# Side-chain swaps in a minibinder against a polyketide cyclase

The target was a polyketide cyclase from Phenylobacterium sp.

Target sequence: MLWRPPDACLEEETKIMAETFRVERSTMIDAPAAAIFPYINDFHAWAAWSPFEKMDAEIAKTFSGPKSGVGAGYAWVGKKSGSGSVEILQADAPSKIVIQLDFTKPFTAHNTAEFVFEPQGSGTKVTWAMYGPTTFVTRLMHMVFPMDKMVGPQFDEGLAALKSISQRAPVA

Starting binder sequence: SMPERKEAVRKDMHKLTARQLKAQLEDIKSRIRKVKKSSPGHDHDEQLFQLKIVLALAEEQLQSAKNGGDGPAAAELAAA

Here is the predicted structure of the unmutated complex.
């Protein structure tokens, strides 16, 4: 027979334990946003640039929805990569893509991945971000190994690869 | 450095009441069980390492509070 603490105590505890995290990186790509956007807007195209596609060769993906754009997604299961799913929630060509990024194993997390494409001169500044709510334990885990040090360099690597393929002349 | 990162964790643990700290201990233990059930992989060893450090520091803080240290957890246990 338990009762809840007073509202003031709950608000204080919630404030201490609730927060968000954000990791982001940017690069300048010498190509128009419309030439870059398709590489993100279709999850099959990620194999050409994403470092996460190389981490677990045994990953199994089940694709769903349309090939590209809003509603496109996949679920994955991997021995090394855990389990989760992605879905494009917003695809404002050529300027912004918002992706639901849900992890289910080994434990749940509900994140958002975001790409913003900002024209700058004849090129485009591309920003890749991941953010979401965190728990007290997750925040402390990230104090031990910072999320920015774990994920930021992978974002830089992916953006560099995206830059390379987006600046190449089209094949045939 | 690891000592500096551990000290940052201790500072946040020190802010908790005993009730909050015990709830976090249960969450940490639950996460360790879930990671141990998963196959070894890219994130597995790192997550387990992070969780074991956080667990040790949380247990340290609870023991310190039981022994009459300062902070909200110690005050809560002393008032009980």
């Amino acid at each position: 027979m338990l009762w809840r603490p007073p509202d003031a105590c709950l608000e204080e505890e919630t404030k201490i334990m609730a927060e968000t995290f954000r990791v982001e990186r940017s690069t300048m790509i010498d190509a128009p946003a419309a030439a870059i956007f398709p590489y993100i807007n279709d999850f099959h195209a990620w194999a050409a640039w994403s470092p996460f596609e190389k981490m677990d060769a045994e990953i199994a993906k089940t694709f769903s929805g349309p090939k590209s754009g809003v509603g496109a997604g996949y679920a994955w299961v991997g021995k090394k990569s855990g389990s989760g799913s992605v879905e494009i929630l917003q695809a404002d060509a050529p300027s912004k893509i918002v992706i639901q990024l849900d992890f289910t194993k080994p434990f749940t997390a509900h994140n958002t991945a975001e790409f913003v494409f900002e024209p700058q001169g004849s090129g485009t500044k591309v920003t890749w971000a991941m953010y979401g709510p965190t728990t007290f334990v997750t925040r402390l885990m990230h104090m031990v190994f910072p999320m920015d040090k774990m994920v930021g360099p992978q974002f830089d690597e992916g953006l560099a690869a995206l830059k390379s393929i987006s600046q190449r002349a089209p094949v045939a | 450095s690891m000592p500096e990162r551990k000290e940052a964790v201790r500072k946040d643990m020190h802010k908790l009441t005993a009730r909050q700290l015990k709830a976090q201990l249960e969450d940490i233990k639950s996460r360790i069980r879930k990671v141990k059930k998963s196959s070894p992989g890219h994130d597995h060893d790192e997550q387990l390492f992070q969780l074991k450090i956080v667990l040790a520091l949380a247990e340290e803080q609870l023991q310190s509070a039981k022994n009459g240290g300062d902070g909200p957890a110690a005050a809560e246990l002393a008032a009980a």

All structures and effects on binding described here were predicted by computer, and none was measured.

## 1. Positions 12 and 44

The first candidate, with alanine in place of Asp12 and asparagine in place of His44, was predicted to bind better and became the working design. In the binder's first helix, Asp12 had formed a salt bridge with the target's Arg139 while lying against its Phe136 and Leu140. Alanine touched the target's Phe136 and Met143 instead. Position 44, in the third helix, made no lasting target contact before or after. Removing a charge from beside hydrophobic residues may have helped, but neither swap was tested alone.

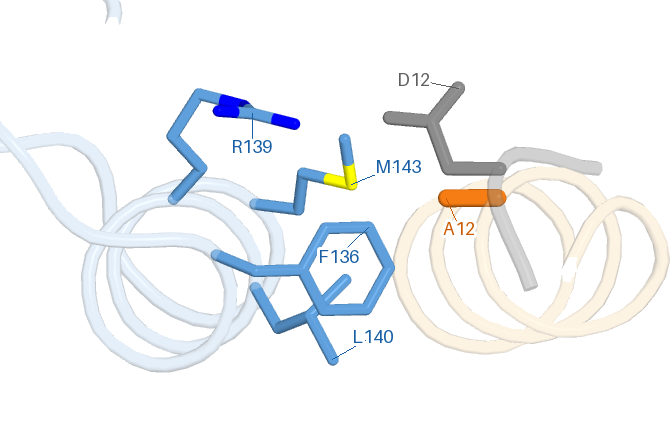
Alanine (orange) in place of Asp12 (gray), with the target's Phe136, Arg139, Leu140 and Met143 in blue. Throughout, dashed lines are the polar contacts of just the one model drawn; only those that persist from model to model count as bonds in the text.

## 2. Position 16

Phenylalanine in place of Leu16 was predicted to weaken binding greatly, so leucine stayed. From the loop after the binder's first helix, leucine had rested on the target's Phe136. The ring kept that contact and reached the target's Met17, but binder Gln20 lost Met17 and binder Gln47 lost the target's Met141. The extra bulk may have unsettled other parts of the interface.

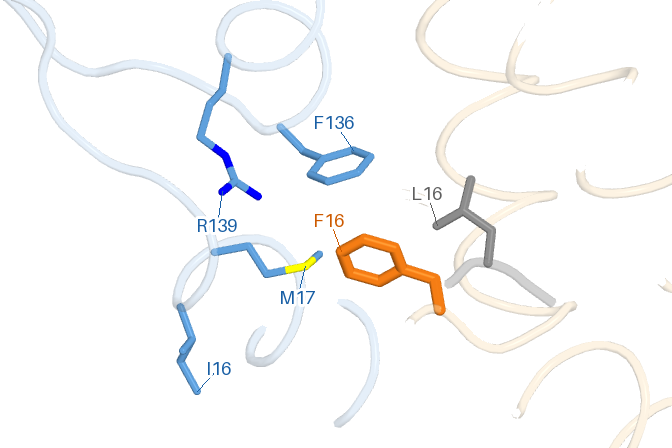
Phenylalanine in place of Leu16, with the target's Ile16, Met17, Phe136 and Arg139.

## 3. Position 5

With aspartate in place of Arg5, the candidate was predicted to bind worse and was dropped. This first-helix arginine had leaned on the target's Val144 and hydrogen-bonded to its backbone, despite the like charge of target Lys149 nearby. With aspartate, the binder sat differently, putting position 5 against the target's Phe136 and Val137. A short carboxylate cannot donate hydrogen bonds as arginine does, so an anchor was probably lost.

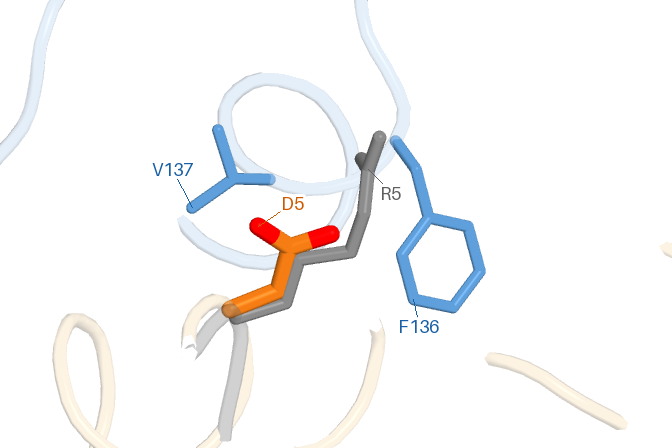
Aspartate in place of Arg5 near the target's Phe136 and Val137, with the old binder overlaid on the new pose.

## 4. Positions 2 and 31

Arginine in place of Met2, together with isoleucine in place of Arg31, was predicted to weaken binding severely, and neither was kept. In the binder's first helix, Met2 had touched the target's Val144. In its second, Arg31 had lain along the target's Phe107 and Val137 and hydrogen-bonded to its Thr135. The candidate could not be placed reliably on the target, and this result alone could not divide the blame between the swaps.

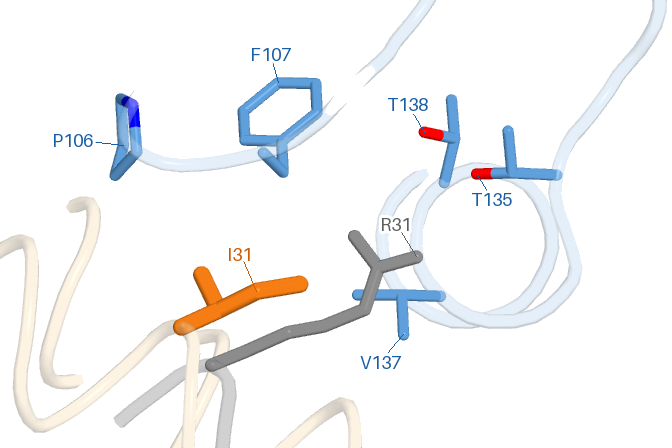
Isoleucine in place of Arg31, with the target's Pro106, Phe107, Thr135, Val137 and Thr138.

## 5. Position 16

The candidate carrying tryptophan in place of Leu16 was predicted to bind far worse and was set aside. Tryptophan kept the loop's contact with the target's Phe136 and added its Leu140. Although binder Met2 and Arg5 gained contacts, binder Val9, Gln20 and Glu46 lost the target's Leu140, Met17 and Phe145, respectively. As with phenylalanine, the ring reached a target residue that another binder residue then lost, suggesting little room for aromatic bulk here.

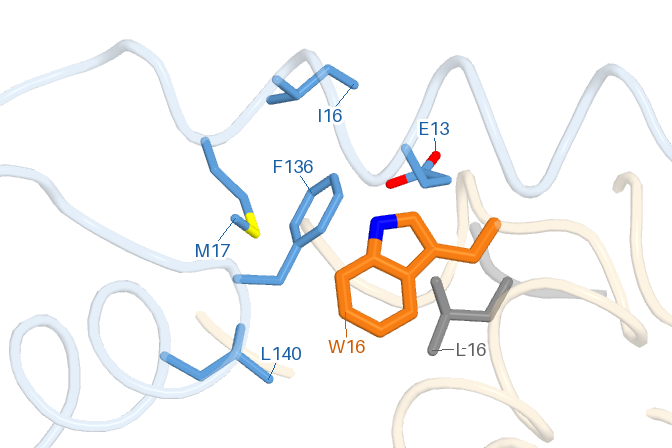
Tryptophan in place of Leu16, with the target's Glu13, Ile16, Met17, Phe136 and Leu140.

## 6. Position 47

Valine in place of Gln47 left predicted binding about the same, and the working design kept glutamine. From the binder's third helix, glutamine had touched the target's Phe107 and Met141. The shorter valine reached only Phe107, and binder Gln50 lost its hydrogen bond to the Met141 backbone. A better hydrophobic match may have offset the lost reach.

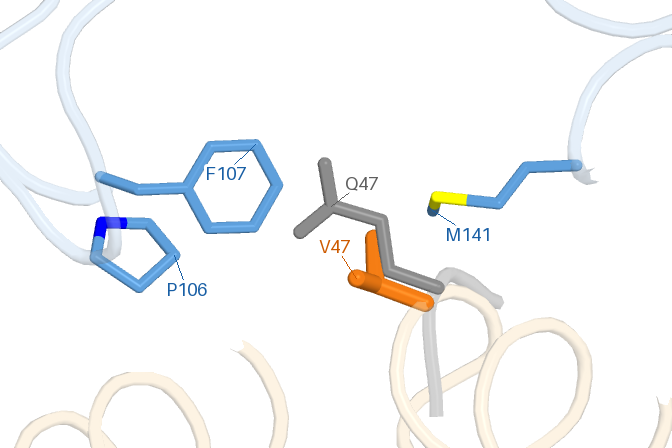
Valine in place of Gln47, with the target's Pro106, Phe107 and Met141.

## 7. Position 38

Leucine in place of Ser38 was predicted to strengthen binding and entered the working design. Serine, in the loop between the binder's second and third helices, had only grazed the target's Lys79, Lys105 and Pro106. Leucine settled against the target's Gly82 and Pro106. Its larger, nonpolar side chain probably covered loop surface that serine had left open.

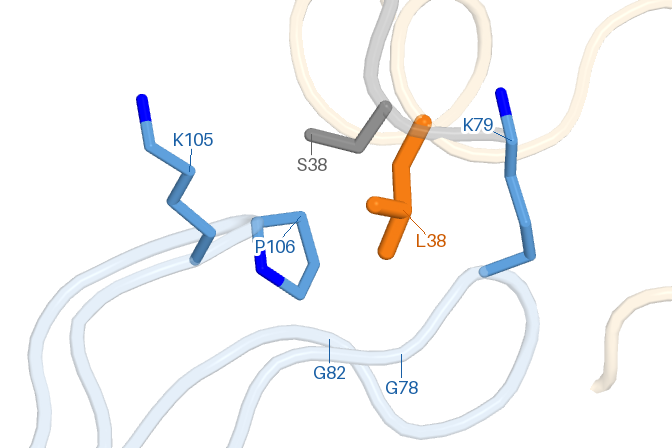
Leucine in place of Ser38, with the target's Gly78, Lys79, Gly82, Lys105 and Pro106.

## 8. Position 5

With valine in place of Arg5, the candidate was predicted to bind far worse, so arginine remained. No dependable arrangement of the complex emerged. Valine could not have supplied arginine's side-chain hydrogen bond to the backbone of the target's Val144. Both valine and aspartate removed the positive charge near the target's Lys149, so arginine's reach and hydrogen bonding apparently outweighed any repulsion.

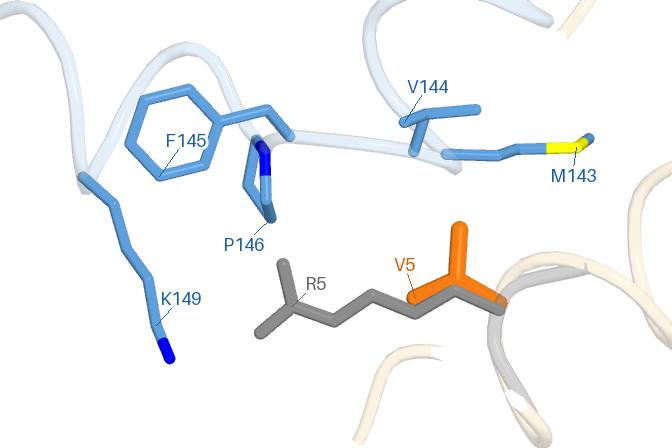
Valine in place of Arg5, overlaid on the earlier pose, with the target's Met143, Val144, Phe145, Pro146 and Lys149.

## 9. Position 31

Isoleucine in place of Arg31, this time alone, was predicted to weaken binding sharply and was not kept. It still touched the target's Phe107 and Val137, but arginine's hydrogen bonds to target Thr135 and Thr138 were gone. Binder Leu38 also lost the target's Gly82, while binder Gln47's contact and Gln50's hydrogen bond with target Met141 disappeared. Hydrophobic contact alone seemed insufficient here, where arginine offered both a carbon stem and a polar tip.

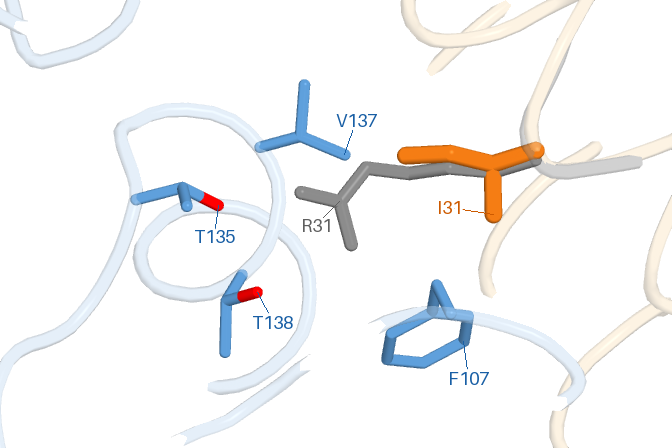
Isoleucine in place of Arg31, with the target's Phe107, Thr135, Val137 and Thr138.

## 10. Position 38

Lysine in place of Leu38 gave a candidate predicted to bind far worse, and leucine stayed. Lysine held on to the target's Pro106 but lost its Gly82, and binder Gln47 slipped off the target's Met141. A positive charge may have been unwelcome near the target's Lys79 and Lys105. Taken with the serine comparison, this pointed to a preference for a sizeable nonpolar side chain.

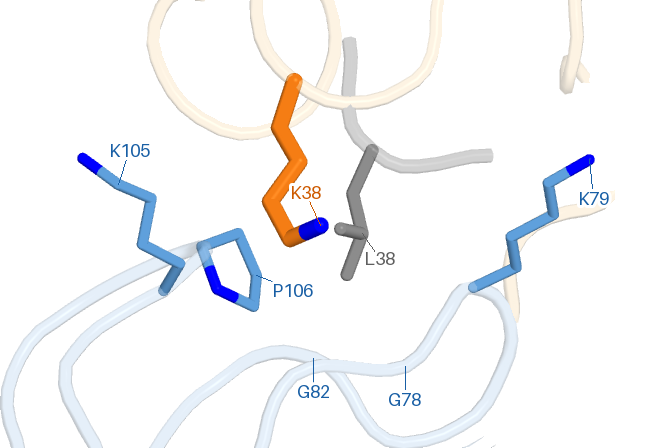
Lysine in place of Leu38, with the target's Gly78, Lys79, Gly82, Lys105 and Pro106.

## 11. Positions 16 and 34

This candidate had arginine in place of both Leu16 and Lys34, and it was predicted to bind far worse. The working design stood. Leucine had contacted the target's Phe136, and the second-helix lysine its Pro106, but the new complex was too uncertain to interpret. Putting a charge beside Phe136 was chemically more drastic than exchanging one basic residue for another, though the effects were not separated.

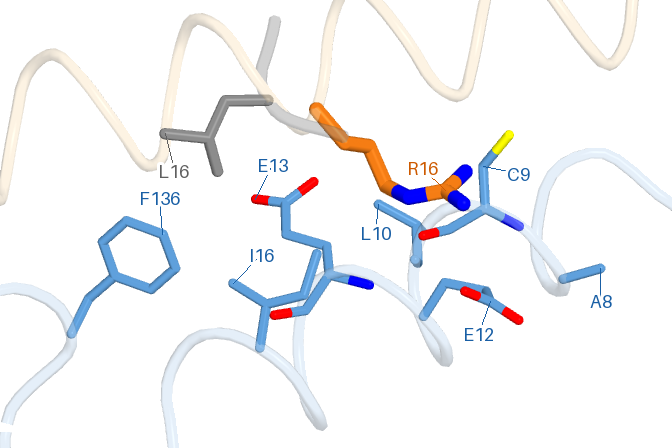
Arginine in place of Leu16, overlaid on the earlier pose, with target residues including Leu10, Glu13 and Phe136.

## 12. Position 47

Arginine in place of Gln47 was predicted to strengthen binding and was carried forward. It preserved glutamine's contacts with the target's Phe107 and Met141 and extended to its Pro106, while binder Ser39 gained the target's Lys80. No salt bridge appeared, so the benefit may have come from a long side chain covering more surface than glutamine or valine had.

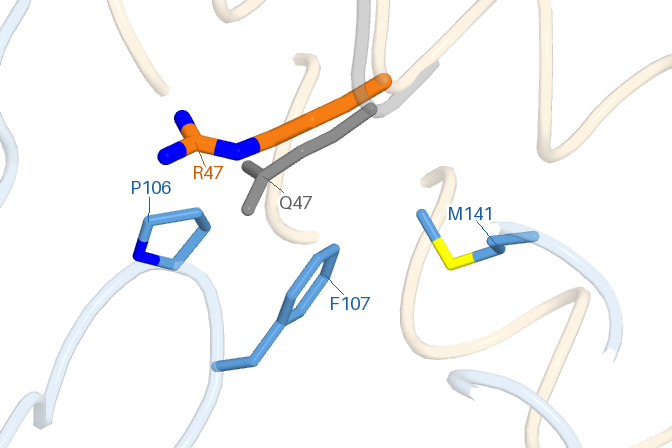
Arginine in place of Gln47, with the target's Pro106, Phe107 and Met141.

## 13. Position 46

With isoleucine in place of Glu46, the candidate was predicted to bind better and became the working design. In the binder's third helix, glutamate had touched only the target's Met150, whereas isoleucine also met its Phe145. Binder Arg47 and Phe49 gained the target's Met150 and Val144, respectively. Matching a nonpolar side chain to this hydrophobic patch apparently outweighed losses elsewhere, including binder Arg31's hydrogen bond to target Thr138.

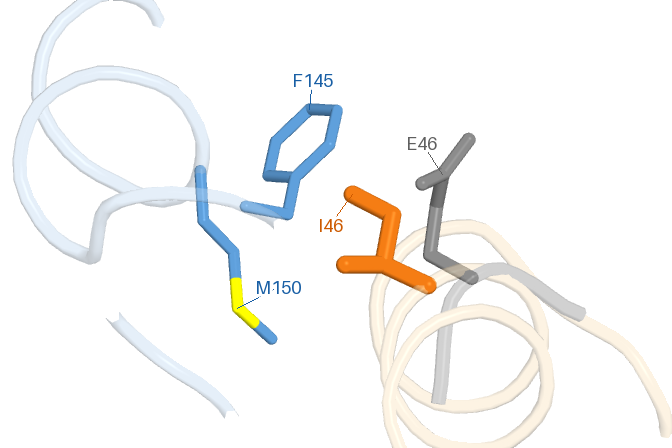
Isoleucine in place of Glu46, with the target's Phe145 and Met150.

## 14. Position 24

Methionine in place of Gln24 left predicted binding essentially unchanged and was not adopted. Both side chains reached from the binder's second helix to the target's Phe136. Binder Arg5 gained the target's Met143, but binder Val9 lost target Leu140, and binder Asp27 and Ile28 lost target Val137. Greater hydrophobicity brought no evident advantage here.

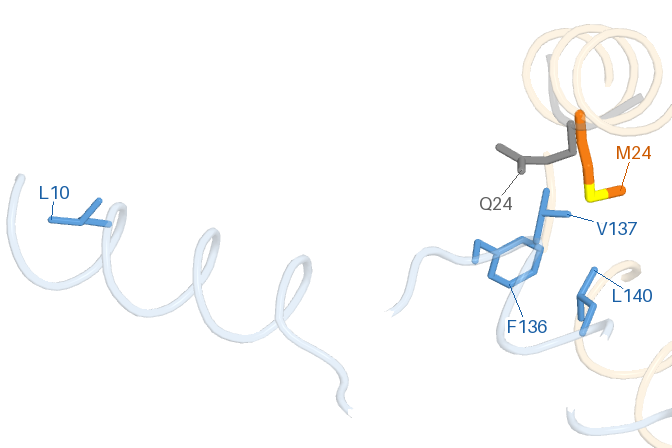
Methionine in place of Gln24, with the target's Leu10, Phe136, Val137 and Leu140.

## 15. Position 17

Isoleucine in place of Thr17 was predicted to weaken binding greatly, so threonine was retained. This binder loop residue had made no persistent contact with the target, and the candidate had no trustworthy placement. The contacts therefore did not explain the result. Threonine may have helped shape the turn into the second helix.

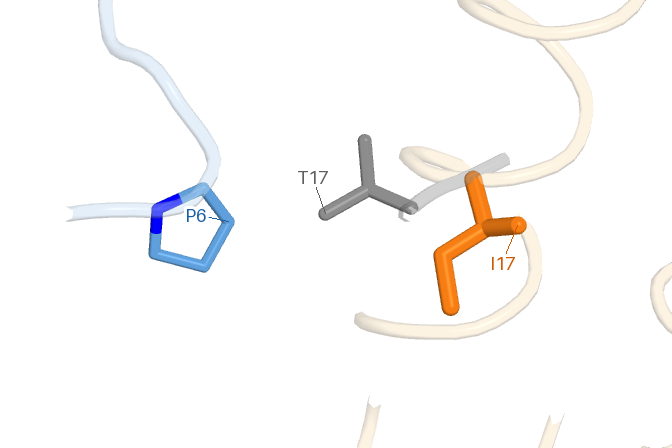
Isoleucine in place of Thr17, overlaid on the earlier pose, with the target's Pro6.

## 16. Position 47

The candidate with isoleucine in place of Arg47 was predicted to bind about as well as the working design, which kept arginine. Isoleucine retained the target's Phe107 and Met150 but lost its Pro106 and Met141. In possible compensation, binder Asp43 gained a hydrogen bond to target Gln154, and binder Val54 met Met141. With Ile46 now beside it, position 47 apparently required neither arginine's length nor its charge.

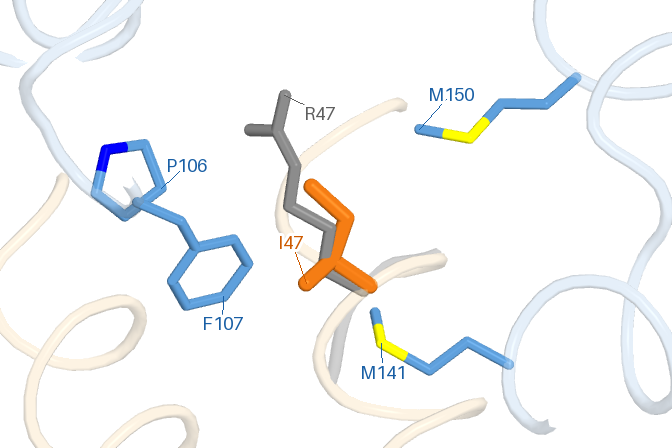
Isoleucine in place of Arg47, with the target's Pro106, Phe107, Met141 and Met150.

## 17. Position 51

Phenylalanine in place of Leu51 was predicted to weaken binding and was not kept. From the binder's third helix, leucine had touched the target's Met141, and the ring added its Phe107 and Val137. However, binder Asp27 lost Val137, binder Arg31 lost its hydrogen bond to target Thr135, and binder Lys34 shifted from target Pro106 to Phe107. The ring probably crowded the contacts of the second helix.

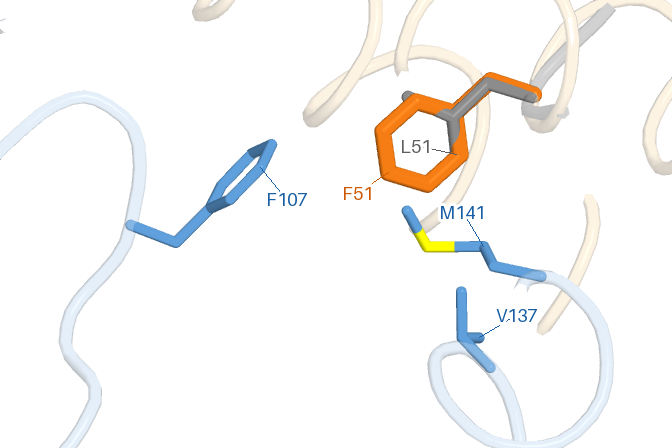
Phenylalanine in place of Leu51, with the target's Phe107, Val137 and Met141.

## What the predictions favored

The best design overall was candidate 13, which was predicted to bind far better than the start and had a confidently modelled interface. It differed from the start by Ala12, Leu38, Asn44, Ile46 and Arg47.

Final binder sequence: SMPERKEAVRKAMHKLTARQLKAQLEDIKSRIRKVKKLSPGHDNDIRLFQLKIVLALAEEQLQSAKNGGDGPAAAELAAA

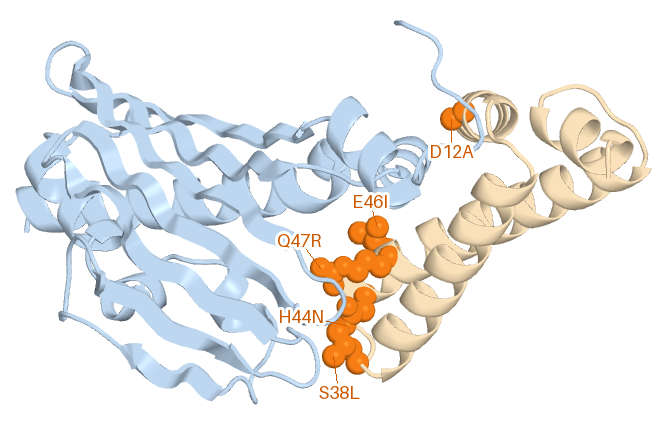
The final complex, with the target in pale blue, the binder in pale orange and the side chains changed from the start as orange spheres.

The target offered a largely hydrophobic surface, running from Phe136 through Met141 and Phe145 to Met150, beside the loop bearing Pro106 and Phe107. The predictions favored covering it with medium-sized aliphatic side chains: binder Leu16 on target Phe136, Leu38 on target Gly82 and Pro106, Ile46 on target Phe145 and Met150, and Leu51 on target Met141. At binder position 47, arginine improved on glutamine, and isoleucine later matched arginine. Position 24 accepted glutamine or methionine. Ala12 and Asn44 were favored as a pair, with Asn44 hydrogen-bonding to the backbone of target Lys80 in the final model.

The predictions also favored keeping long hydrogen-bond donors: binder Arg5 for the target backbone around Met143 and Val144, and binder Arg31 for target Thr135. Binder Gln50 bonded to the backbone of target Met141 and Phe145, although it was never varied.

The swaps to avoid in the binder, by these predictions, were aromatic rings at positions 16 and 51, lysine at 38, isoleucine at 17, and short side chains unable to donate hydrogen bonds at 5 and 31.